Engineer: How does this 64-residue minibinder sit on phosphatidylethanolamine-binding protein?
Target: MQIESPAFEAYQTIPQKYTCMGEDISPPFNIKDVPQNSKSLVFIMEDPDAPHGIFVHWVAWNVSPKMVKIEENFSPPGRGRNDFGETDYRGPCPPKGKPHRYFFKLYALDDALDLPAGSSKDQVEKAMNKHILDKTEIIGIFQR
Starting design: RKELKELWYKKYKKYSKEELEKAYDEVLEEYDEELEKNGAKSPLAIQLYDEIVIINKVYIEKFA

Modelled complex:
Amino acid sequence: MQIESPAFEAYQTIPQKYTCMGEDISPPFNIKDVPQNSKSLVFIMEDPDAPHGIFVHWVAWNVSPKMVKIEENFSPPGRGRNDFGETDYRGPCPPKGKPHRYFFKLYALDDALDLPAGSSKDQVEKAMNKHILDKTEIIGIFQR
Amino acid sequence: RKELKELWYKKYKKYSKEELEKAYDEVLEEYDEELEKNGAKSPLAIQLYDEIVIINKVYIEKFA
Repeated sequence: MQIESPAFEAYQTIPQKYTCMGEDISPPFNIKDVPQNSKSLVFIMEDPDAPHGIFVHWVAWNVSPKMVKIEENFSPPGRGRNDFGETDYRGPCPPKGKPHRYFFKLYALDDALDLPAGSSKDQVEKAMNKHILDKTEIIGIFQR
Repeated sequence: RKELKELWYKKYKKYSKEELEKAYDEVLEEYDEELEKNGAKSPLAIQLYDEIVIINKVYIEKFA
């Protein structure tokens, strides 16, 4: 399985449109080679470079495995709680200085997840354990 | 939280371009100080994040 974005290349700058310095909407993605027995997809966006540990920006589940093109400002079926205490995408907003890496992680699952809205990253990861068929990621950079 | 975002939007919509740019720089400075001191999960850091996003929304609508 492969993930790419029409808005940025791997290890390149995420456009300001998708950050706190712009419209703060989710970027678009193209997905290739989703396993044929997939029942759902999971998206997790996180910043491991945050000054006080990994910071979770986006948690989404039960995305259709047939959705090979994800438009910007996407509203997923399963919406999890990020580290802002919200269930929507919130974009990069690192402190001025060092660039941060933003990991957009994608998982293909052999089952749908039965989780309430507002479930955490840890709860989603527990629920998808032993259901992961494949995983991939794209890394974007943002610096203020 | 939602009420505060609406109050920010109404406030900043009345600002001139120069006033909005000044407010943006001040909020970013406060945000950077809060991130260094208390990290990104701080309630104040999250509030300042929201204020940054609202200022940019108003700027794009009025001056872009």

Analyst: Its second and third helices lie against target loops around Cys20, Phe84 and Cys93. The turn between them reaches the target's Phe55, and the N-terminus meets its Glu86. All structures and binding effects here are computed, with none tested experimentally.

Engineer: Binder Lys5, in helix 1, forms a salt bridge with target Glu86 near Arg90, while Glu6 has no steady contact. What do p.Lys5Arg and p.Glu6Met do together?

Analyst: They enhance predicted binding, making this mutant the working design. Arg5 keeps the bridge and Met6 stays off the target, so the contacts don't explain the gain.

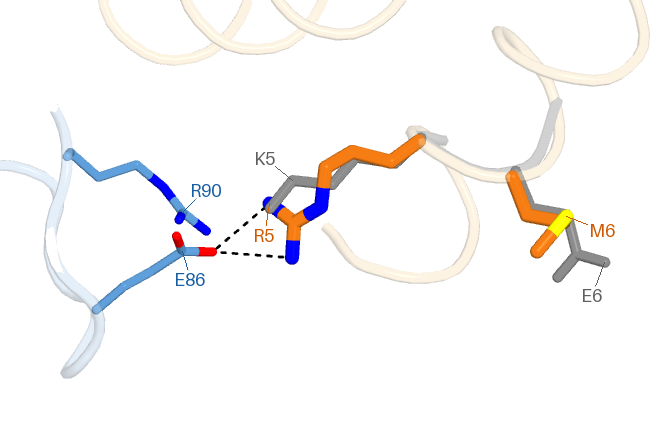
Mutations p.Lys5Arg and p.Glu6Met near target Glu86 and Arg90, with old side chains gray, new ones orange and target residues blue. Throughout, dashed lines are the polar contacts of just the one model drawn; some don't hold up in repeat predictions, and the text doesn't count them.

Engineer: Leu35, in binder helix 2, rests on target Pro95. Is p.Leu35Ala favourable?

Analyst: No, the prediction is strongly unfavourable. Alanine only grazes the target's Pro51, His52 and Pro95, probably being too short to cover the proline ring.

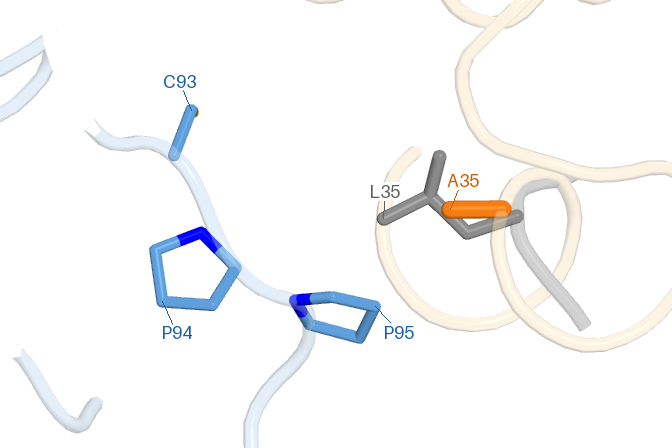
Mutation p.Leu35Ala beside target Pro94 and Pro95.

Engineer: Binder Leu28 brushes target Arg144, and Ile46, in helix 3, lies against target Phe84. Does p.Leu28Lys with p.Ile46Val reduce affinity?

Analyst: Yes, predicted affinity falls sharply, and no reliable pose emerges. Lysine might repel Arg144, or the smaller valine might loosen the fit against Phe84.

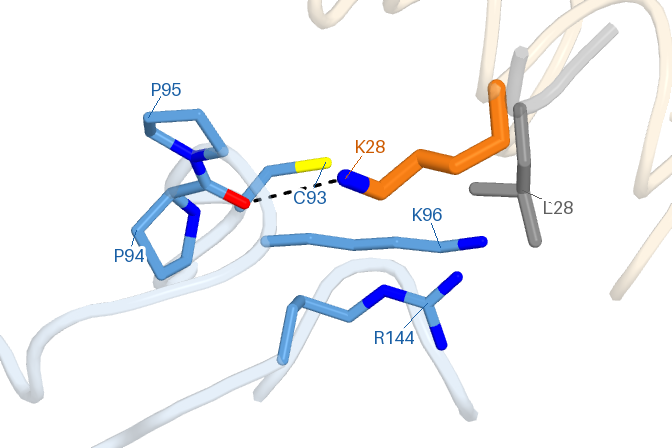
Mutation p.Leu28Lys near target Pro95, Lys96 and Arg144.

Engineer: In the binder's turn, Ala40 and Lys41 touch target Phe55, and Lys41 pairs with target Asp83. Should p.Ala40Tyr with p.Lys41Ser be avoided?

Analyst: Yes, modelled binding drops steeply. Tyr40 reaches the target's Ala50, Pro51, Phe55 and His100, but Ser41 loses Asp83 and scarcely meets Phe55. Added bulk or lost packing could be responsible.

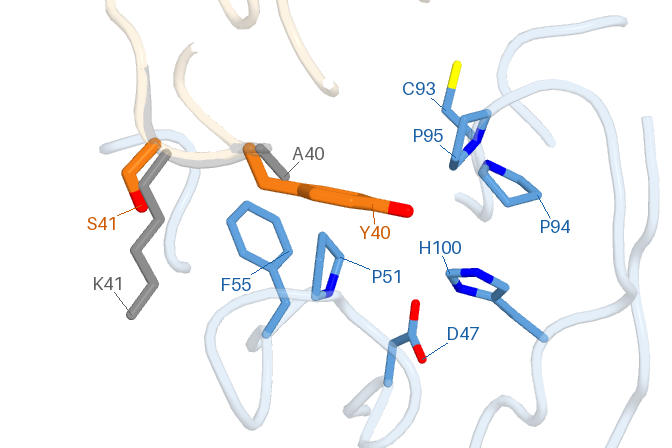
Mutations p.Ala40Tyr and p.Lys41Ser near target Pro51, Phe55 and His100.

Engineer: In binder helix 3, Val53 contacts target Cys20 and Asp24, while Asn56 hydrogen-bonds to Cys20's backbone and touches Met21. What follows from p.Val53Asn with p.Asn56Trp?

Analyst: Greatly reduced binding is predicted. Asn53 bonds to Cys20's backbone, and Trp56 bonds to Met21's while covering target Met21 through Glu23. These apparently cannot replace the original fit.

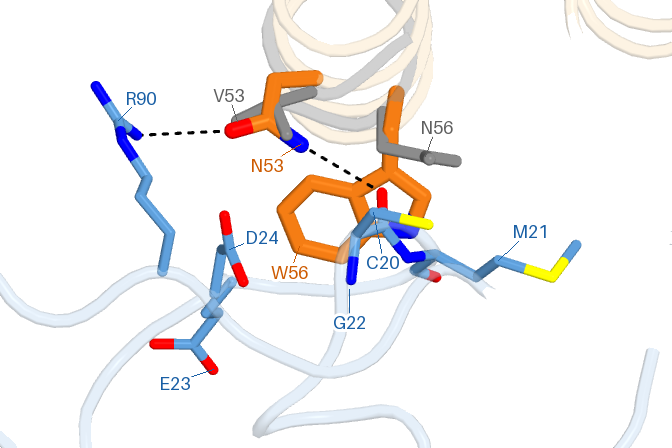
Mutations p.Val53Asn and p.Asn56Trp along target Cys20 through Asp24.

Engineer: Binder Asp32 bonds to target Lys96's backbone and pairs with Arg144, beside the Leu35 contact with Pro95. Is p.Asp32Asn with p.Leu35Gln favourable?

Analyst: No, it is computed to be highly unfavourable, with no dependable placement. Neutralising the acid and making the leucine polar could each undermine helix 2's hold.

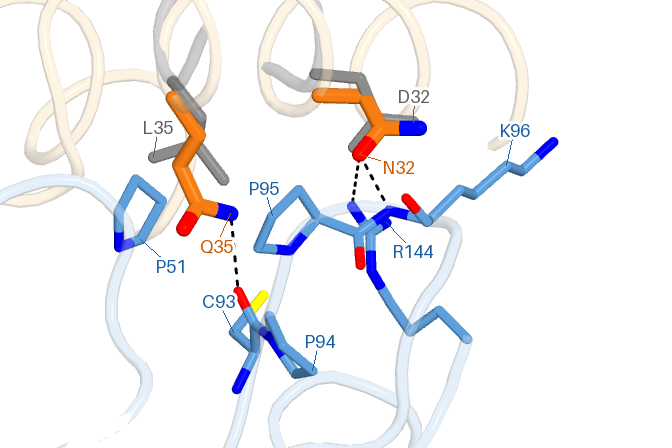
Mutations p.Asp32Asn and p.Leu35Gln near target Pro95, Lys96 and Arg144.

Engineer: The working design's Tyr24, in helix 2, only grazes target Met21. Does p.Tyr24Leu reduce affinity?

Analyst: No, it raises predicted affinity, and this becomes the working design. Leu24 also just skims Met21, but binder Leu28 now packs there, while binder Tyr49 loses its packing against target Asp24. Removing the ring may let helix 2 settle against the methionine.

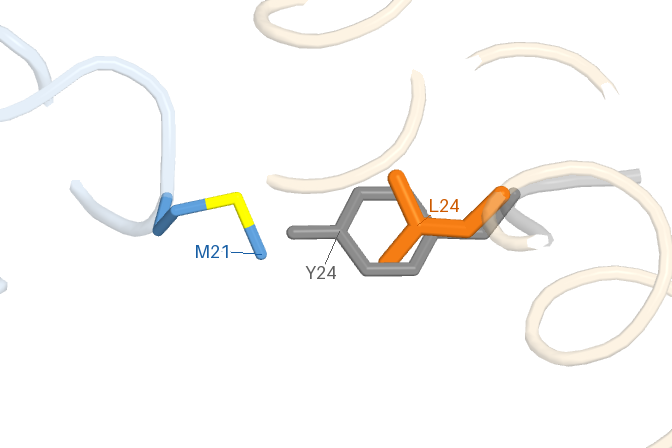
Mutation p.Tyr24Leu beside target Met21.

Engineer: Binder Arg1 bonds to target Phe84's backbone and pairs with Glu86, and Asn56 holds Cys20's backbone. Should p.Arg1Asp with p.Asn56Trp be avoided?

Analyst: Yes, expected binding drops. Asp1 hardly reaches Glu86, and Trp56 touches Met21 without the hydrogen bond, though Tyr49 regains its Asp24 packing. Either site's lost polar contacts could explain it.

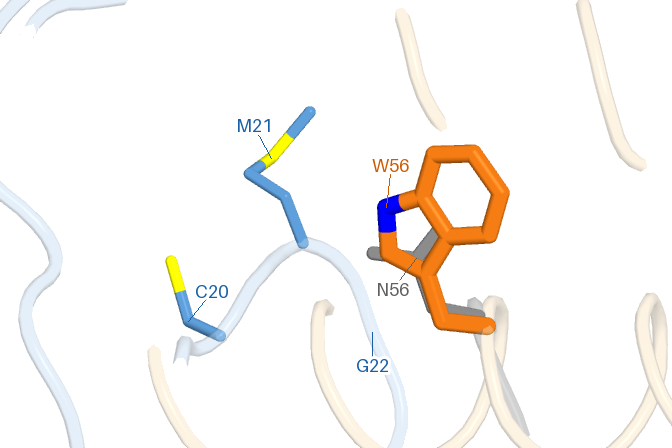
Mutation p.Asn56Trp near target Cys20, Met21 and Gly22.

Engineer: A helical turn beyond Asn56 and its Cys20 bond, binder Ile60 rests on target Gly22. What about p.Asn56Gln with p.Ile60Phe?

Analyst: Modelled binding is reduced. Phe60 still covers Gly22, while Gln56 bonds to Met21's backbone instead. The longer amide may fit less well, though the ring could also contribute.

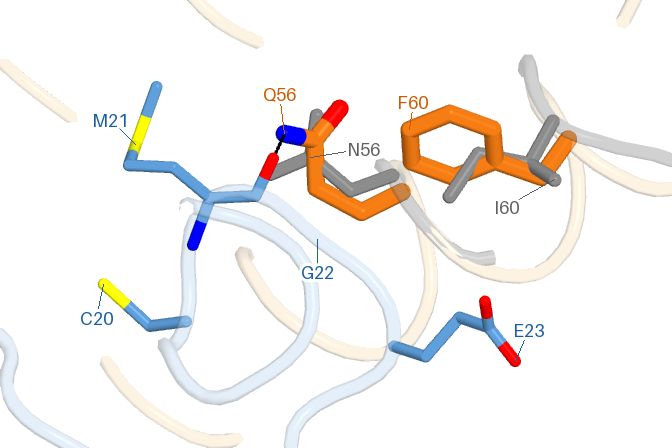
Mutations p.Asn56Gln and p.Ile60Phe along target Cys20 through Glu23.

Engineer: Binder Leu28 touches target Met21 and Arg144. Tyr49 nestles among target Cys20, Phe84, Arg90 and Cys93, bonding to Asp24 and Gly91's backbone. Is p.Leu28Tyr with p.Tyr49Ser favourable?

Analyst: No, predicted binding is much weaker. Tyr28 keeps only Arg144, and Ser49 merely bonds to Arg90, which now also pairs with binder Asp50. Emptying Tyr49's pocket is a likely cause, though not an isolated one.

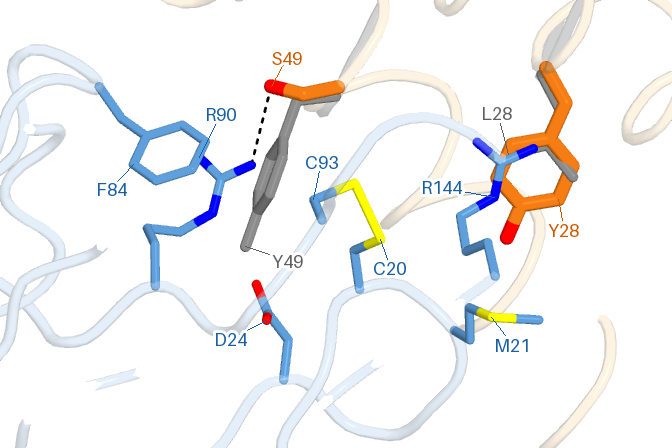
Mutations p.Leu28Tyr and p.Tyr49Ser near target Cys20, Asp24, Phe84 and Arg144.

Engineer: Does p.Val53Tyr, replacing the binder valine against target Cys20 and Asp24, reduce affinity?

Analyst: Yes, severely in the prediction. Tyr53 touches only Asp24, and its neighbours let go: Tyr49 of target Gly91, Ile52 of Cys20, and Asn56 of Met21. The ring probably props helix 3 away.

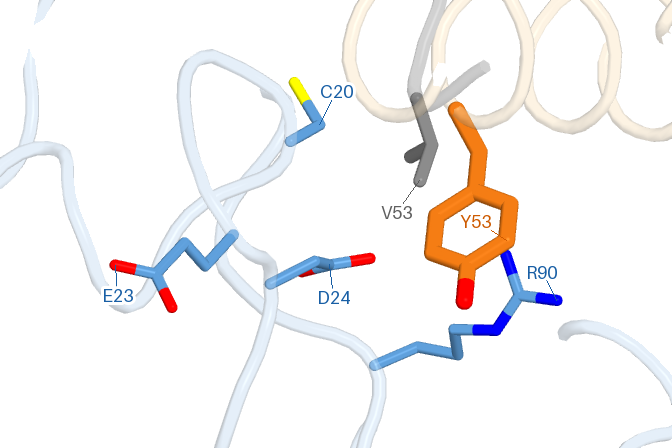
Mutation p.Val53Tyr near target Cys20 and Asp24.

Engineer: Binder Ile52 also sits against target Cys20. Should p.Ile52Leu be avoided?

Analyst: Yes, computed binding falls, even though leucine touches both Cys20 and target Cys93. Its different branching may suit the site less, but the contacts offer no clear explanation.

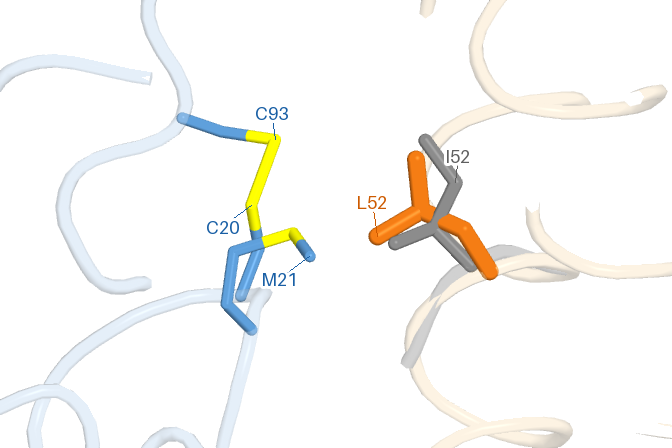
Mutation p.Ile52Leu near target Cys20 and Cys93.

Engineer: Tyr31, in binder helix 2, packs against target Cys93 and bonds to its backbone. What does p.Tyr31Gly do?

Analyst: It greatly reduces predicted binding. Glycine makes no lasting contact, and a new bridge from binder Asp50 to target Arg90 doesn't compensate. Besides losing the ring and hydroxyl, the helix may become less stable.

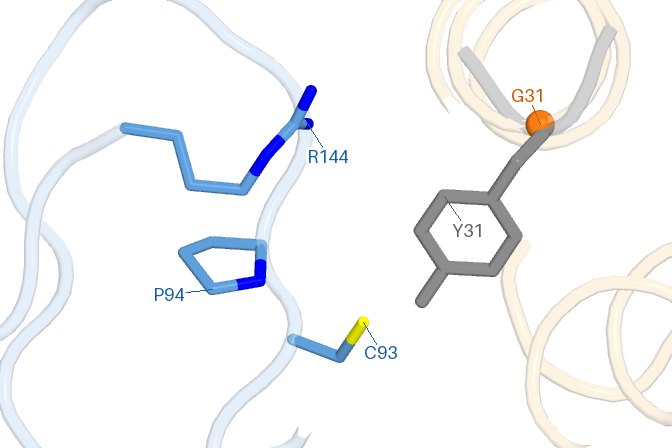
Mutation p.Tyr31Gly near target Cys93 and Pro94.

Engineer: Is p.Asn56Asp favourable, where the binder's amide bonds to target Cys20's backbone?

Analyst: No, it is modelled as unfavourable. Asp56 keeps Met21 and Tyr49 regains its Asp24 packing, but the Cys20 bond disappears. Aspartate matches the shape yet cannot donate a hydrogen bond, which probably matters here.

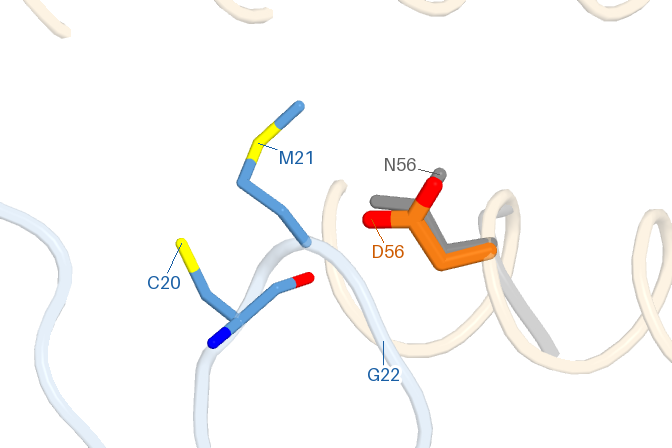
Mutation p.Asn56Asp near target Cys20 and Met21.

Engineer: Binder Arg5 pairs with target Glu86. Does reverting it with p.Arg5Lys reduce affinity?

Analyst: No, predicted affinity is about the same, and Arg5 stays. Lysine makes the same bridge, so the earlier gain may owe more to Met6, which is never tried alone.

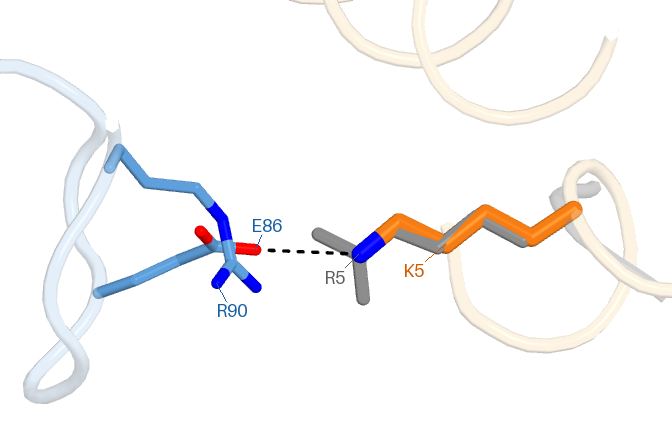
Mutation p.Arg5Lys near target Glu86 and Arg90.

Engineer: Binder Asn38 brushes target His52, while Lys41 touches Phe55 and pairs with Asp83. Should p.Asn38His with p.Lys41Leu be avoided?

Analyst: Not necessarily; it is predicted to be roughly neutral and isn't carried forward. His38 still only skims His52, and binder Asp50 no longer sits near the like-charged target Glu86. Leu41 packs against Phe55 and Asp83 without a salt bridge, suggesting packing may suffice there.

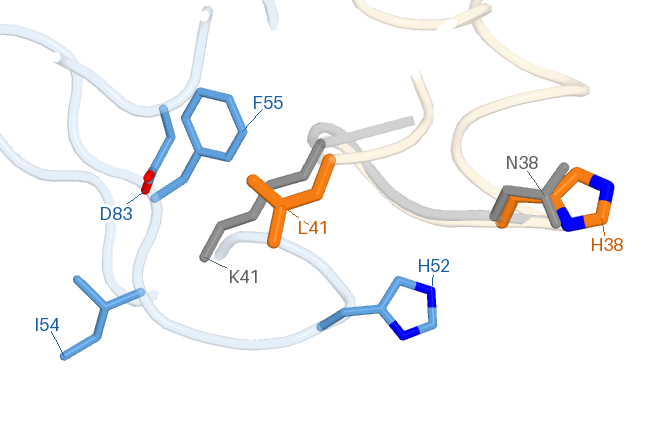
Mutations p.Asn38His and p.Lys41Leu near target His52, Phe55 and Asp83.

Engineer: Which design comes out best?

Analyst: The one carrying p.Lys5Arg, p.Glu6Met and p.Tyr24Leu, predicted to bind far better than the start, with a confidently modelled interface.
Final design: RKELRMLWYKKYKKYSKEELEKALDEVLEEYDEELEKNGAKSPLAIQLYDEIVIINKVYIEKFA

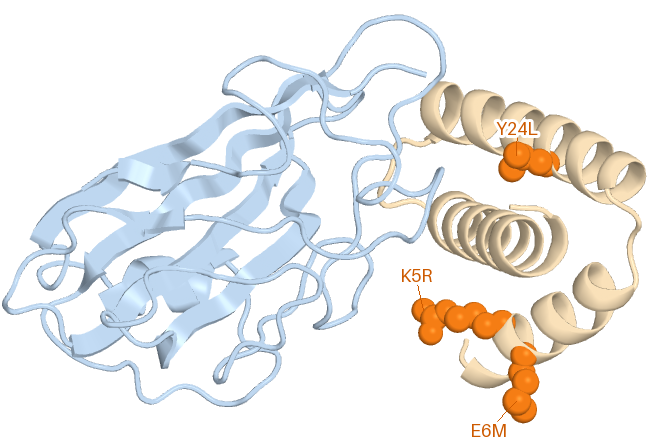
The whole final complex, with the target pale blue, the binder pale orange and changed side chains as orange spheres.

Engineer: What does this target want from a binder?

Analyst: The predictions favour Tyr31 against target Cys93, Leu35 on Pro95, and compact Val53, Ile52 and a hydrogen-bonding Asn56 around Cys20. At the edge, they prefer leucine to tyrosine at binder position 24, accept either arginine or lysine at 5, and tolerate leucine at 41 alongside His38.

Paired mutations give less certain support for keeping Tyr49 in its pocket, Leu28 by target Met21, Ile46 on Phe84, Asp32 opposite Arg144 and Arg1 opposite Glu86. The modelled losses argue against shrinking binder positions 31 or 35, putting a ring at 53 or an acid at 56, and assuming that extra contacts mean a better fit.